# Mutating an antibody Fv against a TusA family sulfurtransferase

The target was a bacterial sulfurtransferase of the TusA family: MTTPSSPQTPPPPPTDPPAADATLDARDLRCPLPVLRARKALNALAPGQVLAVEASDPASLEDFRQFCAAGAAMLEAQQAEPEAGVFRHWLRRGPA

The starting Fv, numbered sequentially along each chain, was: VH: QITLKESGPTLVKPTQTLTLTCTVSGFSPTDFVDHWIRQPPGKALEWLGVILFKVYNFYNAAFMSRLTITKDNSKNQVVLTMNNMDPVDTATYYCARSDFDELNLEYWGQGTLVTVSS VL: DIQMTQSPSSLSASVGDRVTITCKASQDLKNYLAWYQQKPGKAPKLLIYDAKTLETGVPDRFSGSGYGTDFTFTISSLQPEDIATYFCQQSLSVPETFGQGTKLEIK

The two are predicted to dock like this:
Amino acid sequence: MTTPSSPQTPPPPPTDPPAADATLDARDLRCPLPVLRARKALNALAPGQVLAVEASDPASLEDFRQFCAAGAAMLEAQQAEPEAGVFRHWLRRGPA
Amino acid sequence: QITLKESGPTLVKPTQTLTLTCTVSGFSPTDFVDHWIRQPPGKALEWLGVILFKVYNFYNAAFMSRLTITKDNSKNQVVLTMNNMDPVDTATYYCARSDFDELNLEYWGQGTLVTVSS
Amino acid sequence: DIQMTQSPSSLSASVGDRVTITCKASQDLKNYLAWYQQKPGKAPKLLIYDAKTLETGVPDRFSGSGYGTDFTFTISSLQPEDIATYFCQQSLSVPETFGQGTKLEIK
């Protein structure tokens, strides 16, 4: 569940992801664990670098939108393959 | 050593807003995850919500319409605000802290009993 | 929400007895299961996380087992200081949910 007063319809993510500087396999993790592990992985990157996250929880789509809307990172792209059970998120670490 | 302590009113009238503050003392490594949990007398623990990264929150759906959790890192404080209190909200309220990437509640405050009655 | 069903609700045992408490989850938790001890009037204390891993400083008479939906907590030889309520918690997802607890008393 998201925070109160959060936007209900975030803008659609871009379709062409940037190159990733690191990857995180968050498949088999459930809300909020993909976001927690992504936060940890982002802290290991330099500002402006990109983390690619692969998740299997469909909640990760909204969770990463809310995580990024709160200023934790910039959401560069998302891809959803629901029939394959895979959801991908590209997060850019903001300035220090 | 890390310690957590809840502070705020112990008696609240129905319909009033409860504000509790969790103050974290001692060594506090970066990026812990802060939770609020309550326990009605003689009943199971109920998770209320969690805050990450200052403003990123998850709330229990049962309480989300009247619950706000905020964090002030400069004061090492995590604040719970719960509107429209009712006698069924009488409980001991705990703040707790889990490690950076976990939901295991390793550190707990001593708890504060909040009674909601006329 | 993941439902946590704990049994028994209360238990009386003698010092030295082996005590077993069970916890069932409504969904597959893998090993995302923790056990807590709560003494009267005190905050809970984490004993076991990831189903089987003892928290630092916890005596080895405490142990946990299980994977998936069925989990067991054991005290191998009950001591007088173990009087408490014990409960499980799923740590897989929010909202975090807890068992109703097992009140342990010594005869």
């Amino acid at each position: 569940m998201t925070t109160p007063s959060s936007p209900q319809t975030p803008p659609p993510p871009p379709t062409d992801p940037p190159a990733a500087d690191a990857t995180l396999d968050a498949r088999d993790l459930r809300c909020p664990l993909p976001v927690l592990r992504a936060r940890k992985a982002l802290n290991a990157l330099a500002p402006g670098q990109v983390l690619a996250v692969e998740a299997s929880d469909p909640a990760s789509l909204e969770d990463f939108r809310q995580f990024c809307a709160a200023g934790a990172a910039m959401l560069e792209a998302q891809q959803a393959e629901p029939e394959a059970g895979v959801f991908r998120h590209w997060l850019r670490r903001g300035p220090a | 050593q890390i310690t957590l302590k809840e502070s705020g009113p112990t008696l609240v009238k129905p319909t009033q807003t409860l504000t509790l503050t969790c103050t974290v003392s001692g060594f506090s490594p970066t990026d812990f995850v802060d939770h609020w949990i309550r326990q009605p007398p003689g009943k199971a623990l109920e998770w209320l919500g969690v805050i990450l990264f200052k403003v990123y929150n998850f709330y229990n759906a049962a309480f989300m319409s009247r619950l706000t959790i905020t964090k002030d890192n400069s004061k090492n404080q995590v604040v719970l605000t719960m509107n429209n209190m009712d006698p069924v909200d009488t409980a001991t309220y705990y703040c707790a802290r889990s490690d950076f990437d976990e939901l295991n509640l390793e550190y707990w405050g001593q708890g504060t009993l909040v009674t909601v009655s006329s | 929400d993941i439902q946590m069903t704990q049994s028994p609700s209360s238990l009386s045992a003698s010092v030295g007895d082996r005590v077993t408490i069970t916890c069932k989850a409504s969904q597959d938790l893998k090993n995302y299961l923790a056990w807590y001890q709560q003494k009267p009037g005190k905050a809970p204390k984490l004993l076991i996380y990831d189903a089987k891993t003892l928290e630092t400083g916890v005596p080895d008479r405490f142990s946990g087992s299980g994977y998936g939906t069925d989990f067991t907590f054991t005290i191998s030889s009950l001591q007088p200081e173990d009087i408490a309520t014990y409960f499980c918690q799923q740590s897989l997802s929010v909202p975090e949910t807890f068992g109703q607890g097992t009140k342990l008393e010594i005869k």

All structures and binding effects described here were predicted by computation, and none was measured.

## VH D101W and VL Q27D

The first variant, VH D101W with VL Q27D, was predicted to be tolerated, leaving the starting design as the current lead. In CDR-H3, tryptophan gave up the aspartate's salt bridges to target R37 and K40 but kept the backbone hydrogen bond to R37. In CDR-L1, a hydrogen bond to target R30 became a salt bridge, and elsewhere VH L103 reached target L36. Gains and losses may have cancelled.

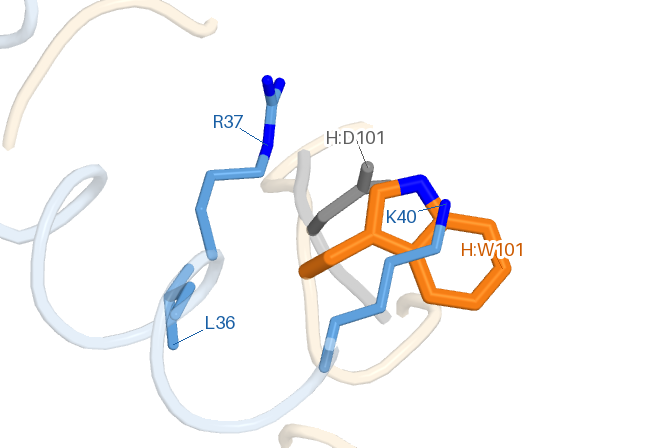
VH D101W is shown with the old side chain gray, the new one orange, and target L36, R37 and K40 blue. Each close-up shows one of several predicted models, with close polar atoms joined by dashes; the description keeps to bonds found in a majority of the models.

## VH F58P and VL S93D

With VH F58P and VL S93D, the modelled interface deteriorated. VH F58, in CDR-H2, had rested against target C31, P32 and D63, whereas VL S93, in CDR-L3, had only grazed target R30 and C31. The variant could not be placed reliably, so lost aromatic packing was only a plausible explanation.

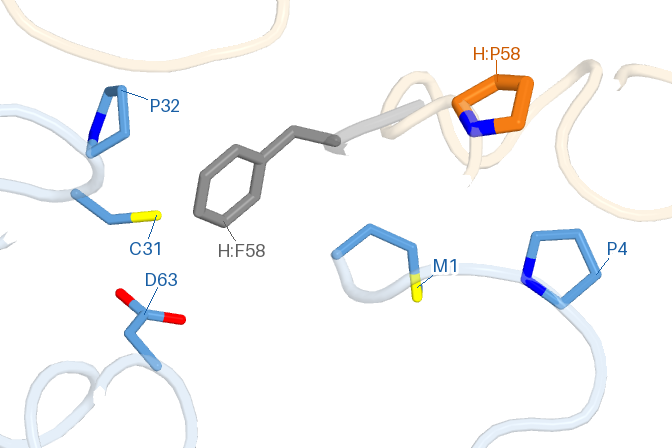
VH F58P is overlaid on the current lead's pose near target C31, P32 and D63.

## VH N57D and VH L103T

VH N57D with VH L103T was computed to be strongly unfavorable. VH N57 had made no lasting contact, but VH L103, in CDR-H3, had packed against target P32 and L33. No dependable pose emerged. A shorter, more polar threonine probably covered that nonpolar patch poorly.

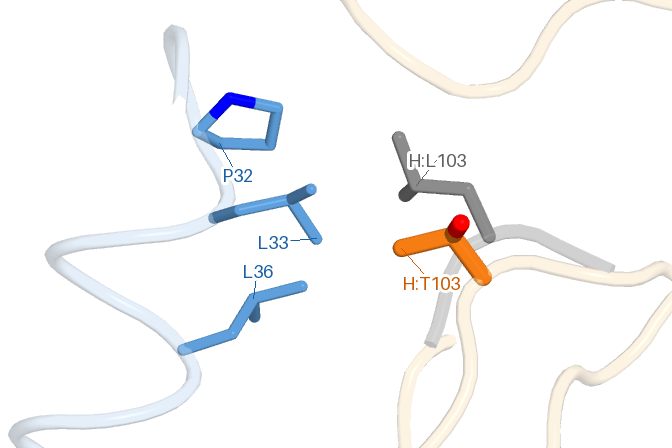
VH L103T is superimposed on the current lead's pose beside target P32, L33 and L36.

## VH D101W and VL S93E

Pairing VH D101W with VL S93E left the modelled interface about as good as the current lead's. The tryptophan lay against target R37 and K40, keeping the backbone hydrogen bond without the salt bridges. The glutamate turned the serine's glancing contact with target R30 into a salt bridge. Once again, trading one charge interaction for another brought no net gain.

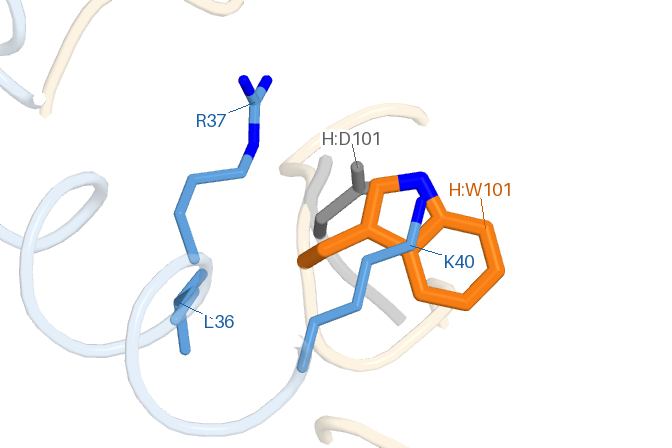
VH D101W appears with target L36, R37 and K40.

## VH Y59I and VL S93Y

Together, VH Y59I and VL S93Y were predicted to destabilize the complex. VH Y59 had no persistent contact with the target, and VL S93 had merely brushed target R30 and C31. With no trustworthy pose for the variant, the contacts did not explain the loss.

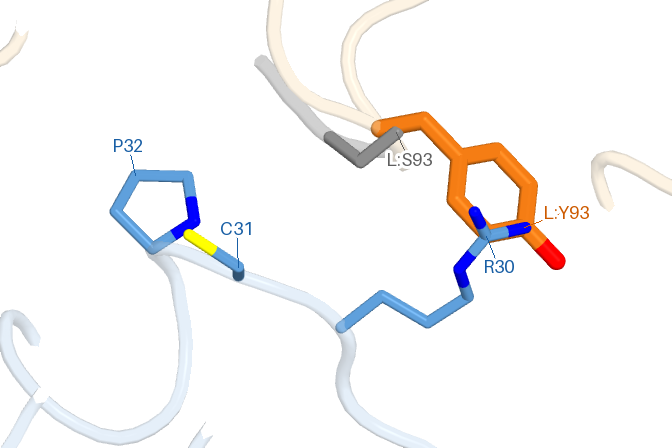
VL S93Y is laid onto the current lead's pose near target R30, C31 and P32.

## VH V55A and VH Y59Q

The CDR-H2 mutations VH V55A and VH Y59Q were computed to be neutral. Alanine lost the valine's packing against target A70, while glutamine met the target's N-terminal stretch, touching S5 and forming a backbone-to-backbone hydrogen bond with T3. VH F53 also shifted from target R39 to A70. The contacts were rearranged without benefit, and neither mutation was kept.

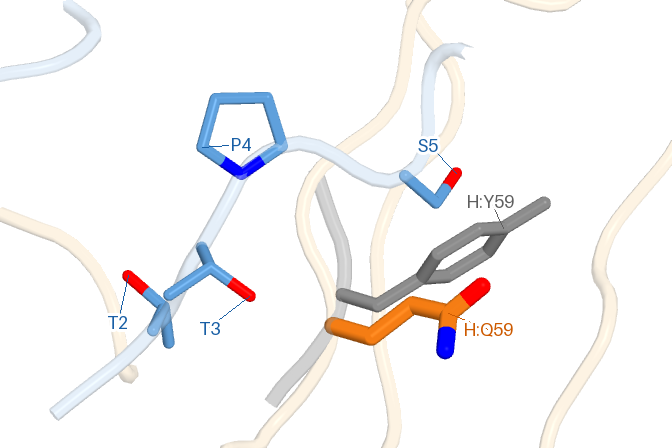
VH Y59Q is shown beside target T2, T3, P4 and S5.

## VH F100P and VH L103D

The modelled interface deteriorated sharply with VH F100P and VH L103D. The phenylalanine had leaned on target R39 and K40, and the leucine on target P32 and L33. The new binding geometry was uncertain. Proline could have distorted CDR-H3, and aspartate would have brought charge to a nonpolar surface.

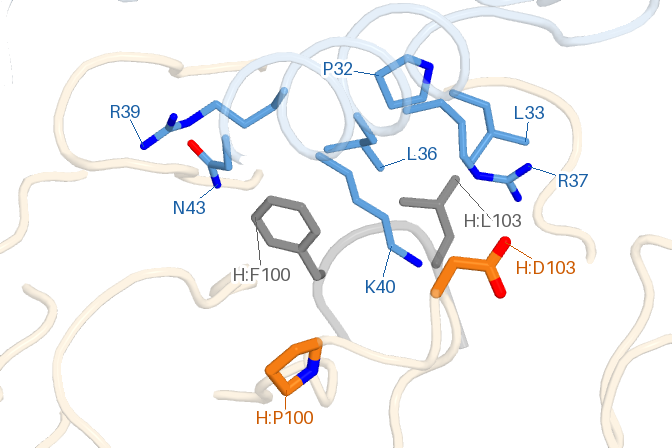
VH F100P and VH L103D are overlaid on the current lead's pose near target P32, L33, R39 and K40.

## VH N57W and VL S93M

VH N57W and VL S93M were predicted to be tolerated, without displacing the current lead. The tryptophan, like the asparagine before it, found no stable partner on the target. Methionine packed against target R30 more fully than serine had, but that contact apparently added little.

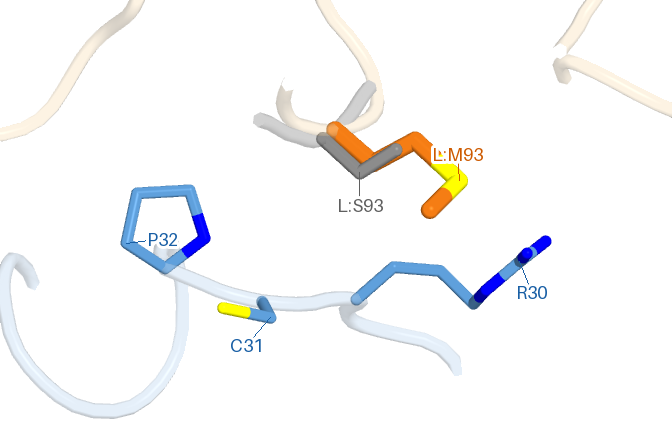
VL S93M appears with target R30, C31 and P32.

## VH F53P and VL Y32V

Combining VH F53P with VL Y32V was predicted to be severely damaging. VH F53 had lain against target R39, and VL Y32, in CDR-L1, against target L33. No convincing pose was found. Losing either ring, or constraining CDR-H2 with proline, might have been responsible.

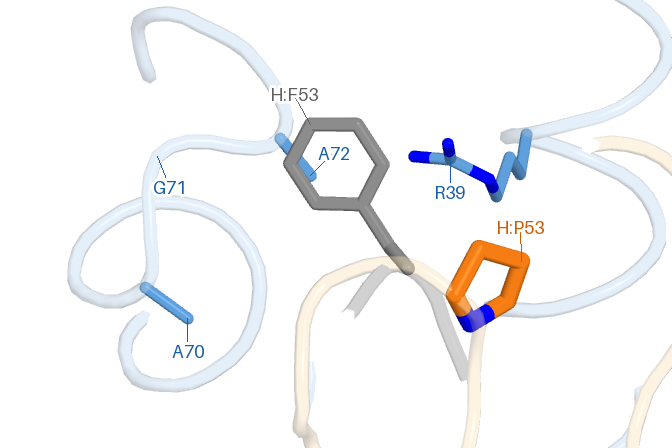
VH F53P is shown with target R39, A70, G71 and A72.

## VH F53K and VL V94F

VH F53K with VL V94F was predicted to destabilize the complex greatly, and its placement was unresolved. Lysine would have put a positive charge where the ring had met target R39. VL V94 had nestled against target C31 and P32, with a backbone-to-backbone hydrogen bond to C31, and a bulky phenylalanine may have prevented that close approach.

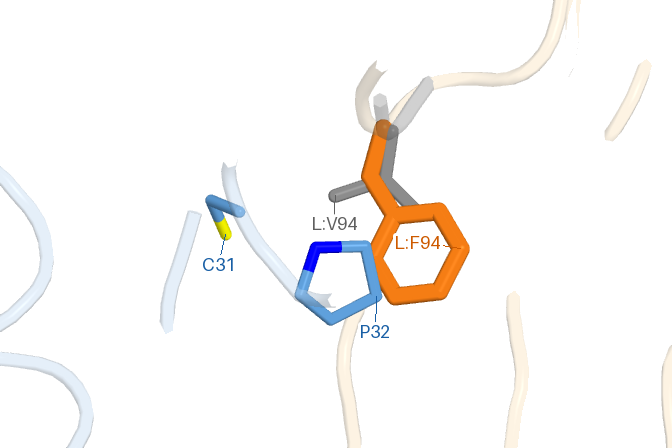
VL V94F is superimposed on the current lead's pose beside target C31 and P32.

## VH D101T and VL S93V

For VH D101T with VL S93V, the computed outcome was essentially unchanged. Threonine preserved the backbone hydrogen bond to target R37 and the packing against R37 and K40. The aspartate's salt bridges disappeared, but neighboring VH E102 formed one with target R37, perhaps compensating. The valine settled against target R30.

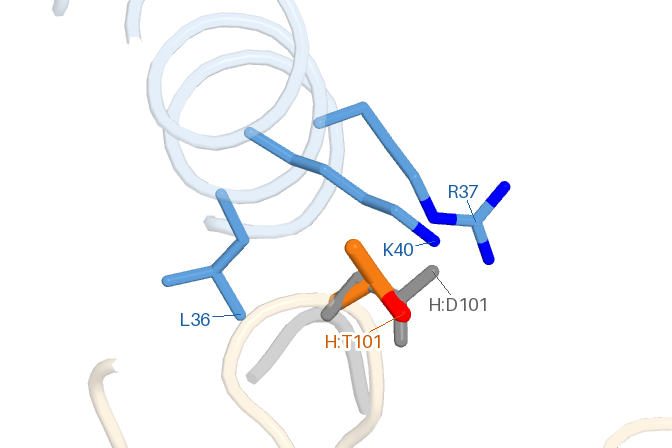
VH D101T appears beside target L36, R37 and K40.

## VH D31T and VH L103D

VH D31T and VH L103D together were computed to be highly unfavorable. The first removed the CDR-H1 charge that had paired with target R39, and the second replaced the leucine facing target P32 and L33 with a carboxylate. No reliable pose resulted, and either mutation could have been costly.

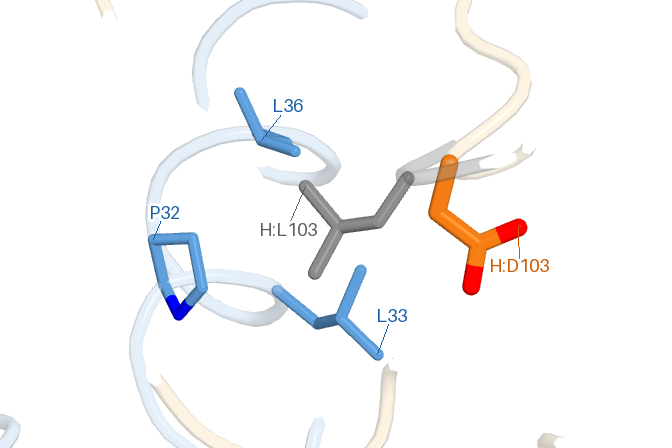
VH L103D is laid onto the current lead's pose near target P32, L33 and L36.

## VH L103V and VL S93L

With VH L103V and VL S93L, the modelled interface deteriorated badly, leaving no well-defined pose. Position 93 of VL had already accepted glutamate, methionine and valine beside target R30, so suspicion fell on VH L103V, though it was not isolated. Covering target P32 and L33 may have required leucine's reach as well as its nonpolar character.

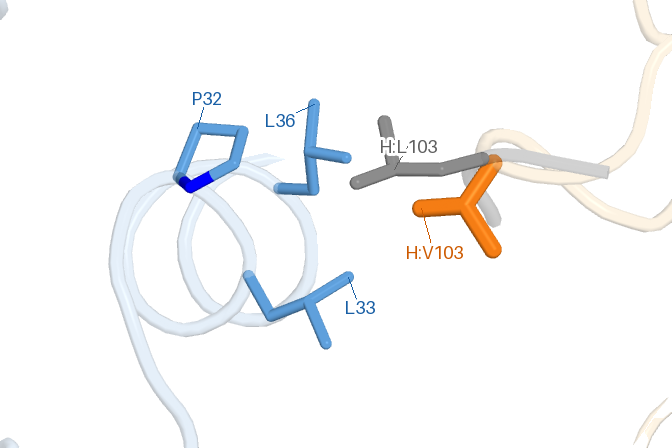
VH L103V is overlaid on the current lead's pose with target P32, L33 and L36.

## VH D101G and VL Y32F

VH D101G with VL Y32F was predicted to be advantageous, and this variant replaced the starting design as the current lead. Glycine retained only the backbone hydrogen bond to target R37, while VH E102 formed a salt bridge with that arginine and VH L103 reached target L36. VL F32, lacking the tyrosine hydroxyl, kept its contact with target L33 and added L29.

Glycine may have let CDR-H3 settle, and a less polar ring may have suited the target's leucines. However, the new VH E102 and VH L103 contacts had each appeared in a neutral variant, and neither mutation could be credited alone.

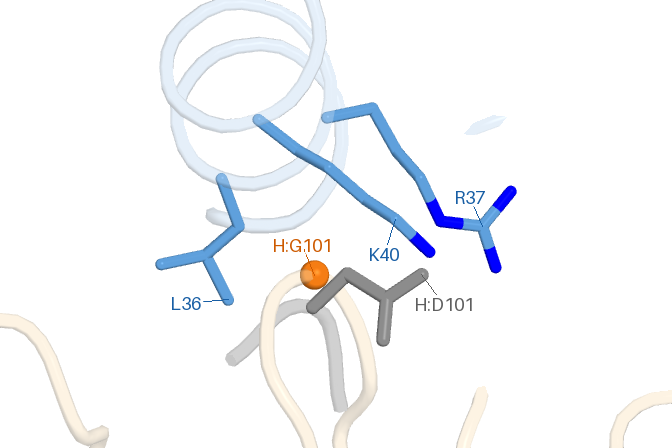
VH D101G is shown with target L36, R37 and K40.

## VH K54F and VH Y56M

Added to that current lead, VH K54F and VH Y56M were predicted to stabilize the complex further, and both were kept. In CDR-H2, the lysine had made no consistent contact, whereas phenylalanine lay against target A70 and A72. Methionine lost the tyrosine's contact with target V35 and its hydrogen bond to the D63 backbone, but packed against target D63, Q66 and F67. Nonpolar coverage of the alanines may have outweighed those losses, although the mutations were not tested separately.

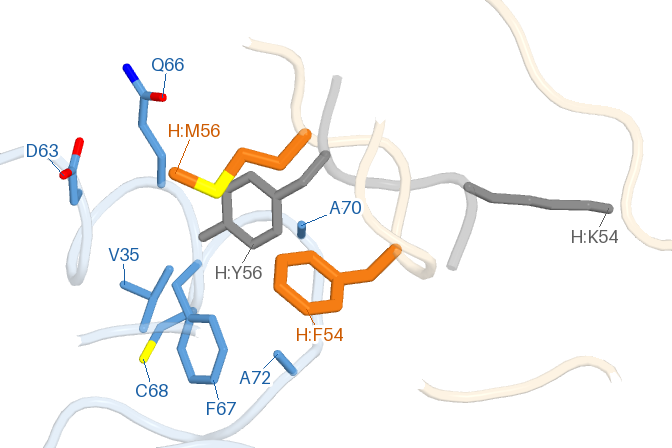
VH K54F and VH Y56M appear with target V35, D63, Q66, F67, A70 and A72.

## VH K54F, Y56M and D101G with VL Y32F

The best design overall carried these four mutations: VH: QITLKESGPTLVKPTQTLTLTCTVSGFSPTDFVDHWIRQPPGKALEWLGVILFFVMNFYNAAFMSRLTITKDNSKNQVVLTMNNMDPVDTATYYCARSDFGELNLEYWGQGTLVTVSS VL: DIQMTQSPSSLSASVGDRVTITCKASQDLKNFLAWYQQKPGKAPKLLIYDAKTLETGVPDRFSGSGYGTDFTFTISSLQPEDIATYFCQQSLSVPETFGQGTKLEIK

It was computed to be far more favorable than the starting design, although confidence in its modelled interface was moderate.

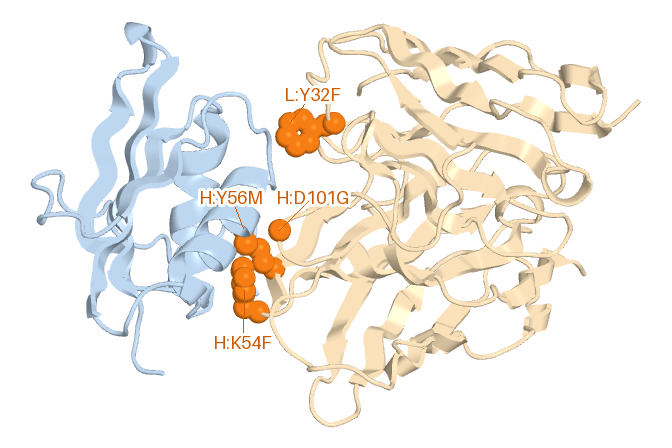
The whole final complex is shown with the target pale blue, the Fv pale orange, and the mutated side chains as orange spheres.

So what did the predictions favor against this target? At the center, they favored nonpolar cover for target L29, C31, P32, L33 and L36, supplied by leucine at VH 103, aromatic rings at VH 58 and VL 32, and VH V33 and L52. A compact valine at VL 94 accompanied the backbone hydrogen bond to target C31. Along the target stretch from D63 to A72, the preferred pair was phenylalanine at VH 54 and methionine at VH 56.

The target's basic residues were met by both acids and rings: VH D31 and F53 at target R39, VH E102 at target R37, and VH F100 at target K40. At VH 101, the backbone hydrogen bond persisted through every substitution, and the acidic side chain appeared dispensable. Variants with an added acid near target R30 brought no net gain.

With the caution that every mutation came paired, the predictions argued against shortening or charging VH L103, replacing the contacting phenylalanines with proline, and combining a positive charge at VH 53 with extra bulk at VL 94.